The target was a Crp/Fnr family transcriptional regulator from Spirochaetaceae, possibly a single domain of it.

Target sequence: MSDLFTHLGEDFLERLGEGLPAREIPRGTILFVEGQEGDHFFCLLRGQVRLFRSTGDGREVTLHMVEAGDLFAEIVLFERDTYPASAVAVEDSLVRAIPRGRLLGLLAEAPLREEFIRNLVGKMRFLSQQLYVLATMDVRQRLARFLAVRFGQVPLITLDLNKQETAAAISVRPETLSRALASLKDQGLLRWSGKTITVDPRFWEDL

Starting antibody Fv, numbered sequentially along each chain: VH: DVQLQESGPGLVKPSQSLSLTCTVTGYSITNGHEWNWIRQFPGNELEWMGYISPSGSASYNPSLKSRISITRDTSKNQFFLQLNPVTTEDTATYYCARLDYASLALDYWGQGTLVTVSA VL: DIKMTQSPSLMSASPGEKVTMTCSASSSVGSSYWYQQKPRSSPKPWIYLTSKLASGVPARFSGSGSGTSYSLTISSMEAEDAATYYCQQSDTIPLTFGAGTKLEIK

Every structure and every effect on binding described here was a computational prediction, not a measurement.

The first variant combined H:S55K, H:A102L and L:Y48W (H: and L: mark the antibody's heavy and light chains, and unprefixed residues are the target's). H:S55 in CDR-H2 had grazed E24 and P26, H:A102 in CDR-H3 had rested against Q36, and framework residue L:Y48 had hydrogen-bonded to E37. The prediction: a far worse binder, with no reliable placement on the target. All three side chains grew, so crowding was plausible, but none could be singled out.

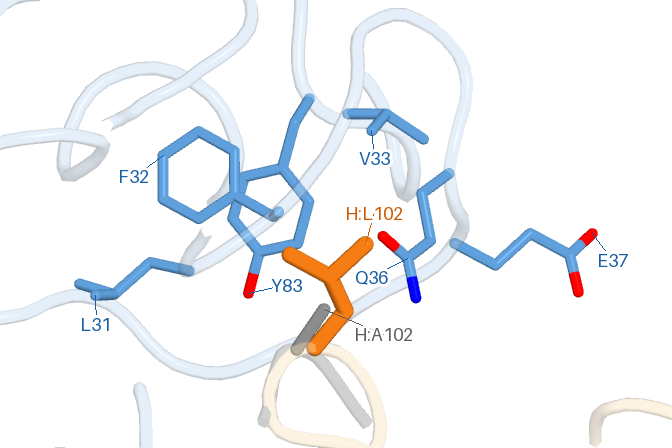
H:A102L near Q36, E37 and Y83, overlaid on the earlier pose, with the old side chain gray, the new one orange and target residues blue. Each close-up shows one of several predicted models, with close polar atoms joined by dashes; the text counts only contacts that most of the models share.

H:P54G and H:S103T came next. H:P54 had packed against P26, while H:S103 had no lasting contact. Introducing the pair gave much looser predicted binding and an uncertain complex. Glycine may have cost both packing and loop rigidity, although the threonine could also have contributed.

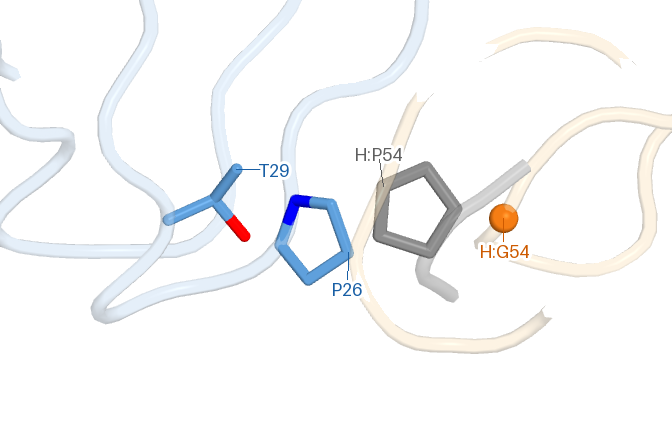
H:P54G beside P26 and T29.

H:S55A was paired with L:I93N. The serine had only skimmed E24 and P26, and the CDR-L3 isoleucine had no steady partner. For this variant, predicted binding improved, and it became the running best. H:A55 kept the same faint contacts and L:N93 brushed P21, too little to explain the gain.

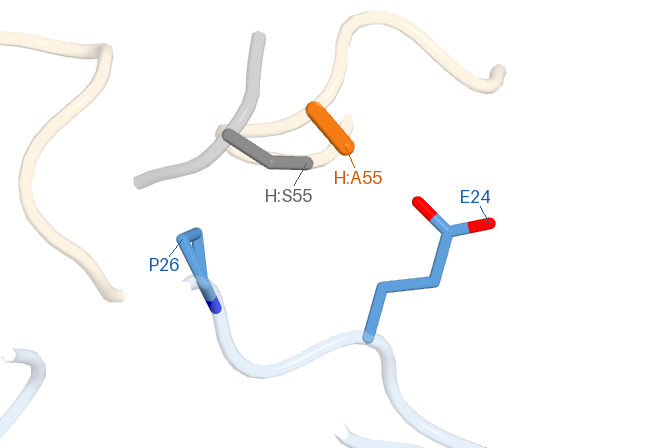
H:S55A beside E24 and P26.

The following variant carried H:N31S, H:E34D and H:D100Q. In CDR-H1, H:N31 had grazed T29 and H:E34 had formed a salt bridge with R23; H:D100 had lightly touched Q36. Benchmarked against the running best, it ranked far lower for predicted binding and could not be placed with confidence. Shortening the bridging acid was a possible cause, confounded by the other mutations.

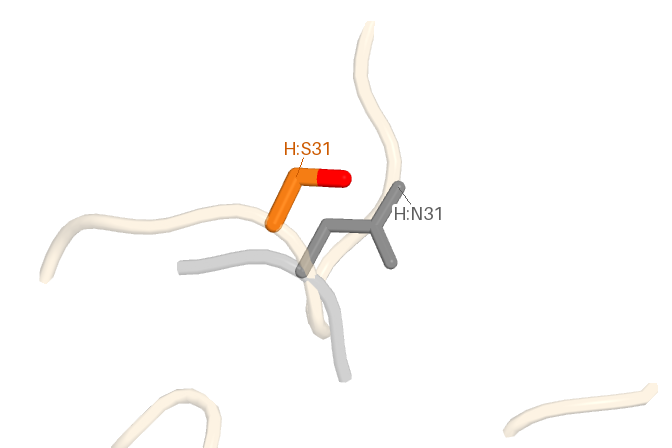
H:N31S, with no target residue near enough to be drawn.

H:D100Q then appeared with H:A55S and H:S59T. H:D100 had skimmed Q36, H:A55 had skimmed E24 and P26, and H:S59 had no stable contact. With these included, the binder was expected to outbind the running best, which it replaced. The restored H:S55 hydrogen-bonded to E24, H:Q100 still only brushed Q36, and H:T59 stayed clear. The new bond may have helped, as may the removal of a negative charge near an acidic loop, but neither was isolated.

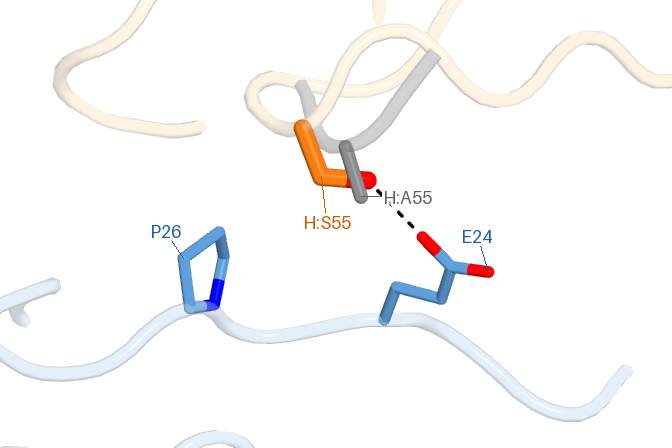
H:A55S beside E24 and P26.

H:E34D was tried alone, altering the salt-bridge partner of R23. The computed verdict: a much worse binder, lacking a dependable pose. Aspartate keeps the charge but is one methylene shorter, so reach probably mattered. This mutation could also have accounted for the loss in the earlier variant containing it.

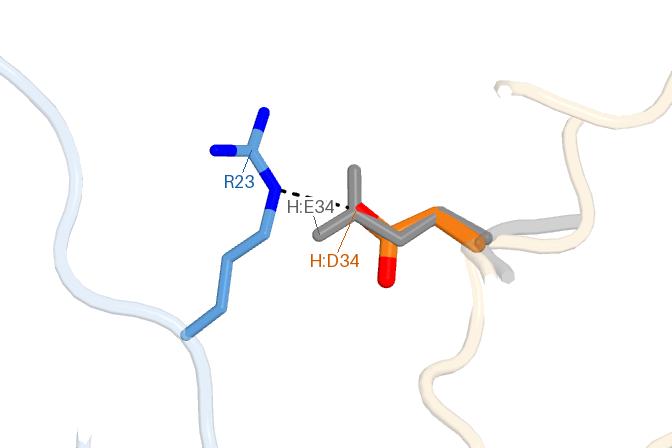
H:E34D beside R23.

H:S55T, H:S103I and L:D91Y were made together. H:S55 had hydrogen-bonded to E24, H:S103 had by now brushed E37, and L:D91 had lightly touched L20, P21, H40 and P99. Their introduction loosened predicted binding. Yet H:T55 kept its bond and packed on P26, H:I103 still brushed E37, and L:Y91 lay against L20 and P99 while hydrogen-bonding to R102. L:T92 also gained a bond to the G19 backbone. These richer contacts did not explain the decline.

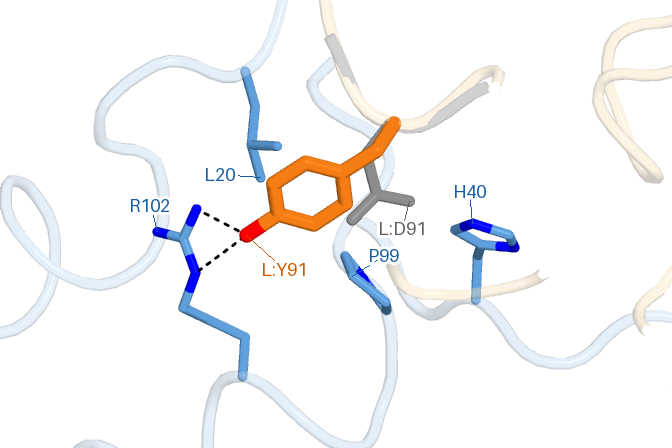
L:D91Y among L20, H40, P99 and R102.

L:Y48K was combined with L:S90M. The tyrosine had both packed against E37 and hydrogen-bonded to it, while the serine had grazed R23. For this variant, modelled binding deteriorated sharply, and no convincing complex emerged. Lysine might seem a natural partner for glutamate, but it lacks the ring that held a hydroxyl in position. Methionine might also have crowded R23.

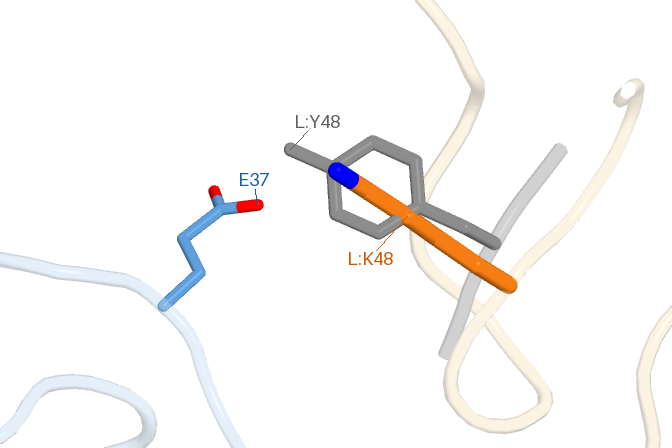
L:Y48K beside E37.

H:Y101W changed a CDR-H3 residue that had packed on I25 and L31 and hydrogen-bonded to the E24 backbone. Against the running best, it ranked higher for predicted binding and was carried forward. Tryptophan gave up the hydrogen bond but covered I25, T29, I30 and L31. On this largely nonpolar patch, the broader ring apparently repaid the loss of the hydroxyl.

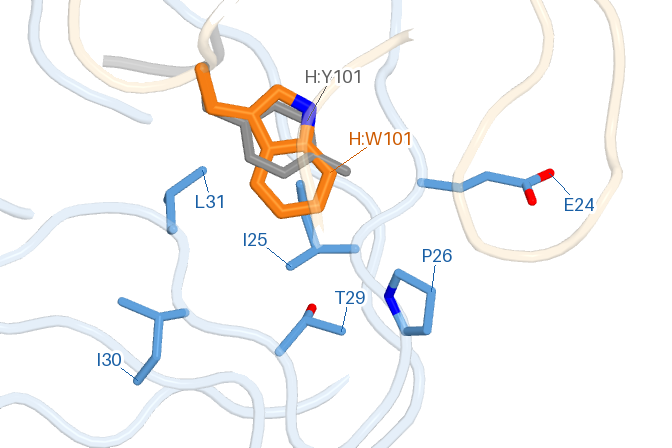
H:Y101W among E24, I25, T29, I30 and L31.

L:G30Y replaced a CDR-L1 glycine that had just reached D39 and P99. With it included, the binder was predicted to underperform the running best by a wide margin, and its position became uncertain. There may have been no room for a ring, or the loop may have needed glycine's backbone freedom.

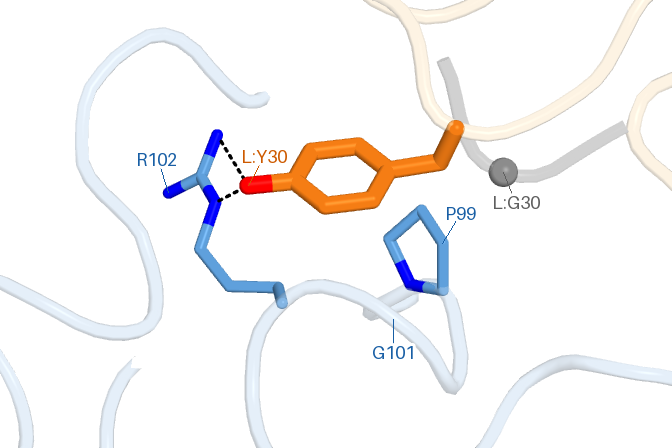
L:G30Y near P99, G101 and R102.

H:S55A returned with H:S57A and L:L49I. Both serines had hydrogen-bonded to E24, and L:L49 in CDR-L2 had packed against E37 and G38. The forecast: a far worse binder, without a trustworthy pose. Alanine had been accommodated at H:55 before, so suspicion fell on losing both hydroxyls together or on reshaping the leucine.

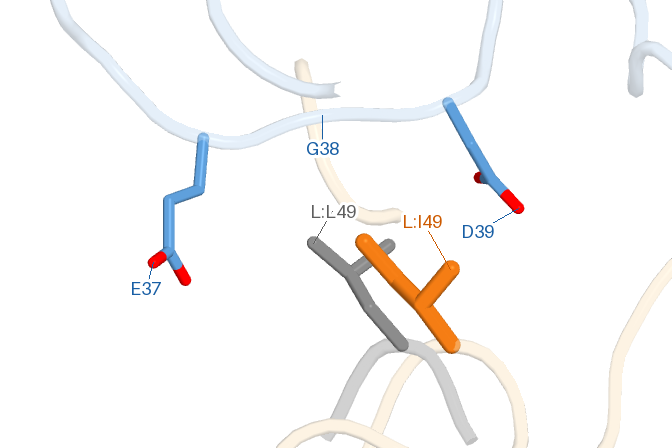
L:L49I beside E37, G38 and D39.

L:L49I was next combined with H:E34D and H:S57Q. The original residues had, respectively, packed on E37 and G38, bridged to R23 and bonded to E24. Introducing these gave much looser computed binding and no credible placement. Since H:E34D had been damaging alone, the result said little about its companions.

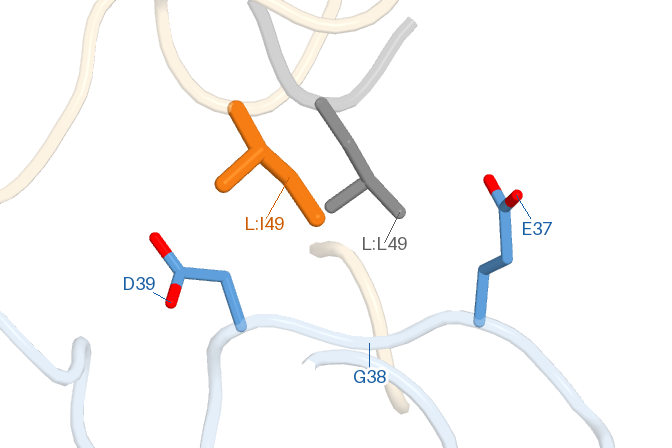
L:L49I with E37, G38 and D39 nearby.

Another variant joined H:N31T, L:K52Y and L:D91Y. H:N31 had skimmed T29 and I30, and L:D91 had skimmed L20, P21 and P99. L:K52 had packed on E37 and D81, forming a salt bridge with the latter. Here predicted binding deteriorated greatly, leaving the complex unresolved. Removing a positive charge from between acidic residues was a plausible cause, though L:D91Y had also featured in an earlier decline.

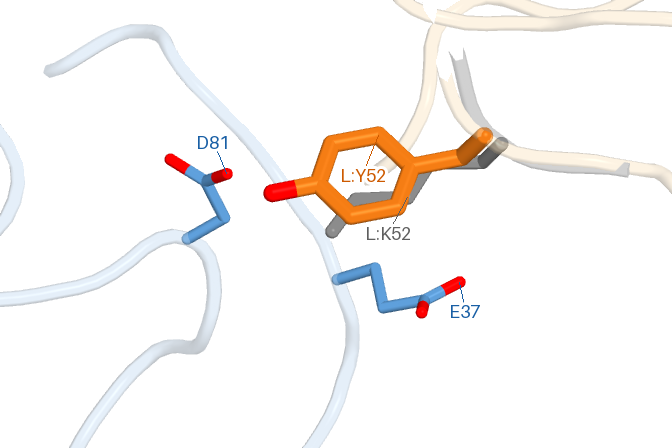
L:K52Y near E37 and D81, overlaid on the earlier pose.

H:N31Y, H:P54Y and L:G30L followed. H:N31 had brushed T29 and I30, H:P54 had rested on P26, and L:G30 had grazed D39 and P99. Compared with the running best, the variant ranked far lower for predicted binding, with no secure pose. Added bulk may have obstructed the fit, consistent with L:G30Y, but the individual effects were inseparable.

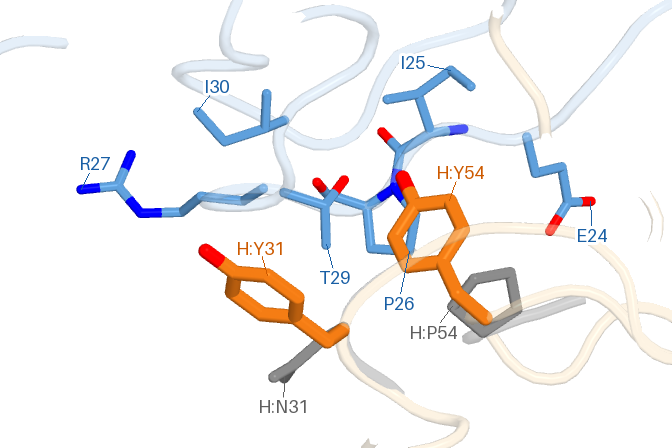
H:P54Y and H:N31Y near P26, R27, T29 and I30, overlaid on the earlier pose.

L:L49N altered only the leucine lying against E37 and G38. With asparagine there, the binder was expected to fall far short of the running best and could not be confidently positioned. Although this target loop is acidic, the leucine probably fitted its backbone and aliphatic atoms in a way that a shorter, polar amide could not.

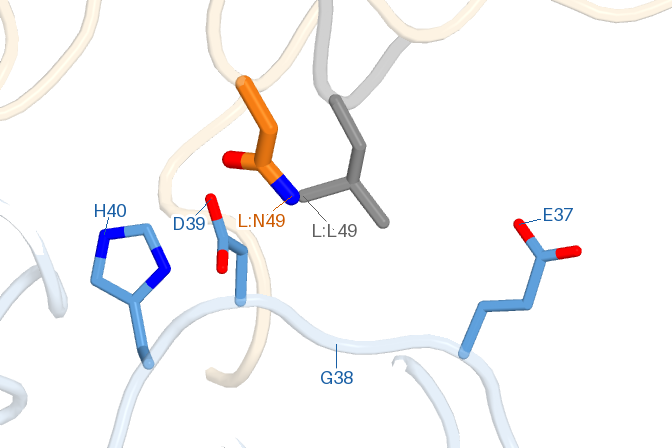
L:L49N beside E37, G38, D39 and H40.

The best design overall was the variant that introduced H:Y101W, which also carried H:S59T, H:D100Q and L:I93N. Its predicted binding ranked far above that of the start, and its modelled interface was confident.

Final sequence: VH: DVQLQESGPGLVKPSQSLSLTCTVTGYSITNGHEWNWIRQFPGNELEWMGYISPSGSATYNPSLKSRISITRDTSKNQFFLQLNPVTTEDTATYYCARLQWASLALDYWGQGTLVTVSA VL: DIKMTQSPSLMSASPGEKVTMTCSASSSVGSSYWYQQKPRSSPKPWIYLTSKLASGVPARFSGSGSGTSYSLTISSMEAEDAATYYCQQSDTNPLTFGAGTKLEIK

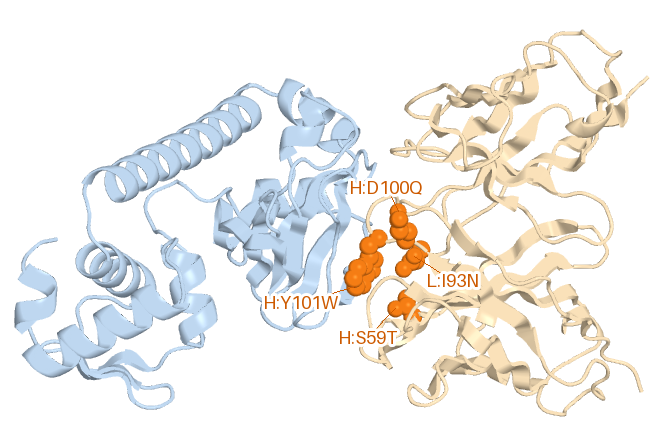
The final complex, with the target pale blue, the binder pale orange and side chains that differ from the start as orange spheres.

The predictions favored a broad aromatic side chain at H:101, best tryptophan of those tried, over I25, T29, I30 and L31. They also favored glutamate at H:34, long enough to reach R23, leucine at L:49 against E37 and G38, and glycine at L:30. Each preference was supported by a single mutation.

With less direct evidence, they favored proline at H:54 against P26, small hydroxyl side chains at H:55 and H:57 for E24, tyrosine at L:48 for E37, and lysine at L:52 for D81. The modelled interface was completed by H:A102 against F32 and Q36 with a backbone hydrogen bond to Y83, H:L104 against H40, L:S31 bonded to D39, and L:N93 against P21.

The changes to avoid, according to the predictions, were shortening H:E34, putting a polar amide at L:49 and adding bulk at L:30. Extra contacts alone were no guarantee of better predicted binding, and the clearest benefit of a larger side chain came where it met a nonpolar patch.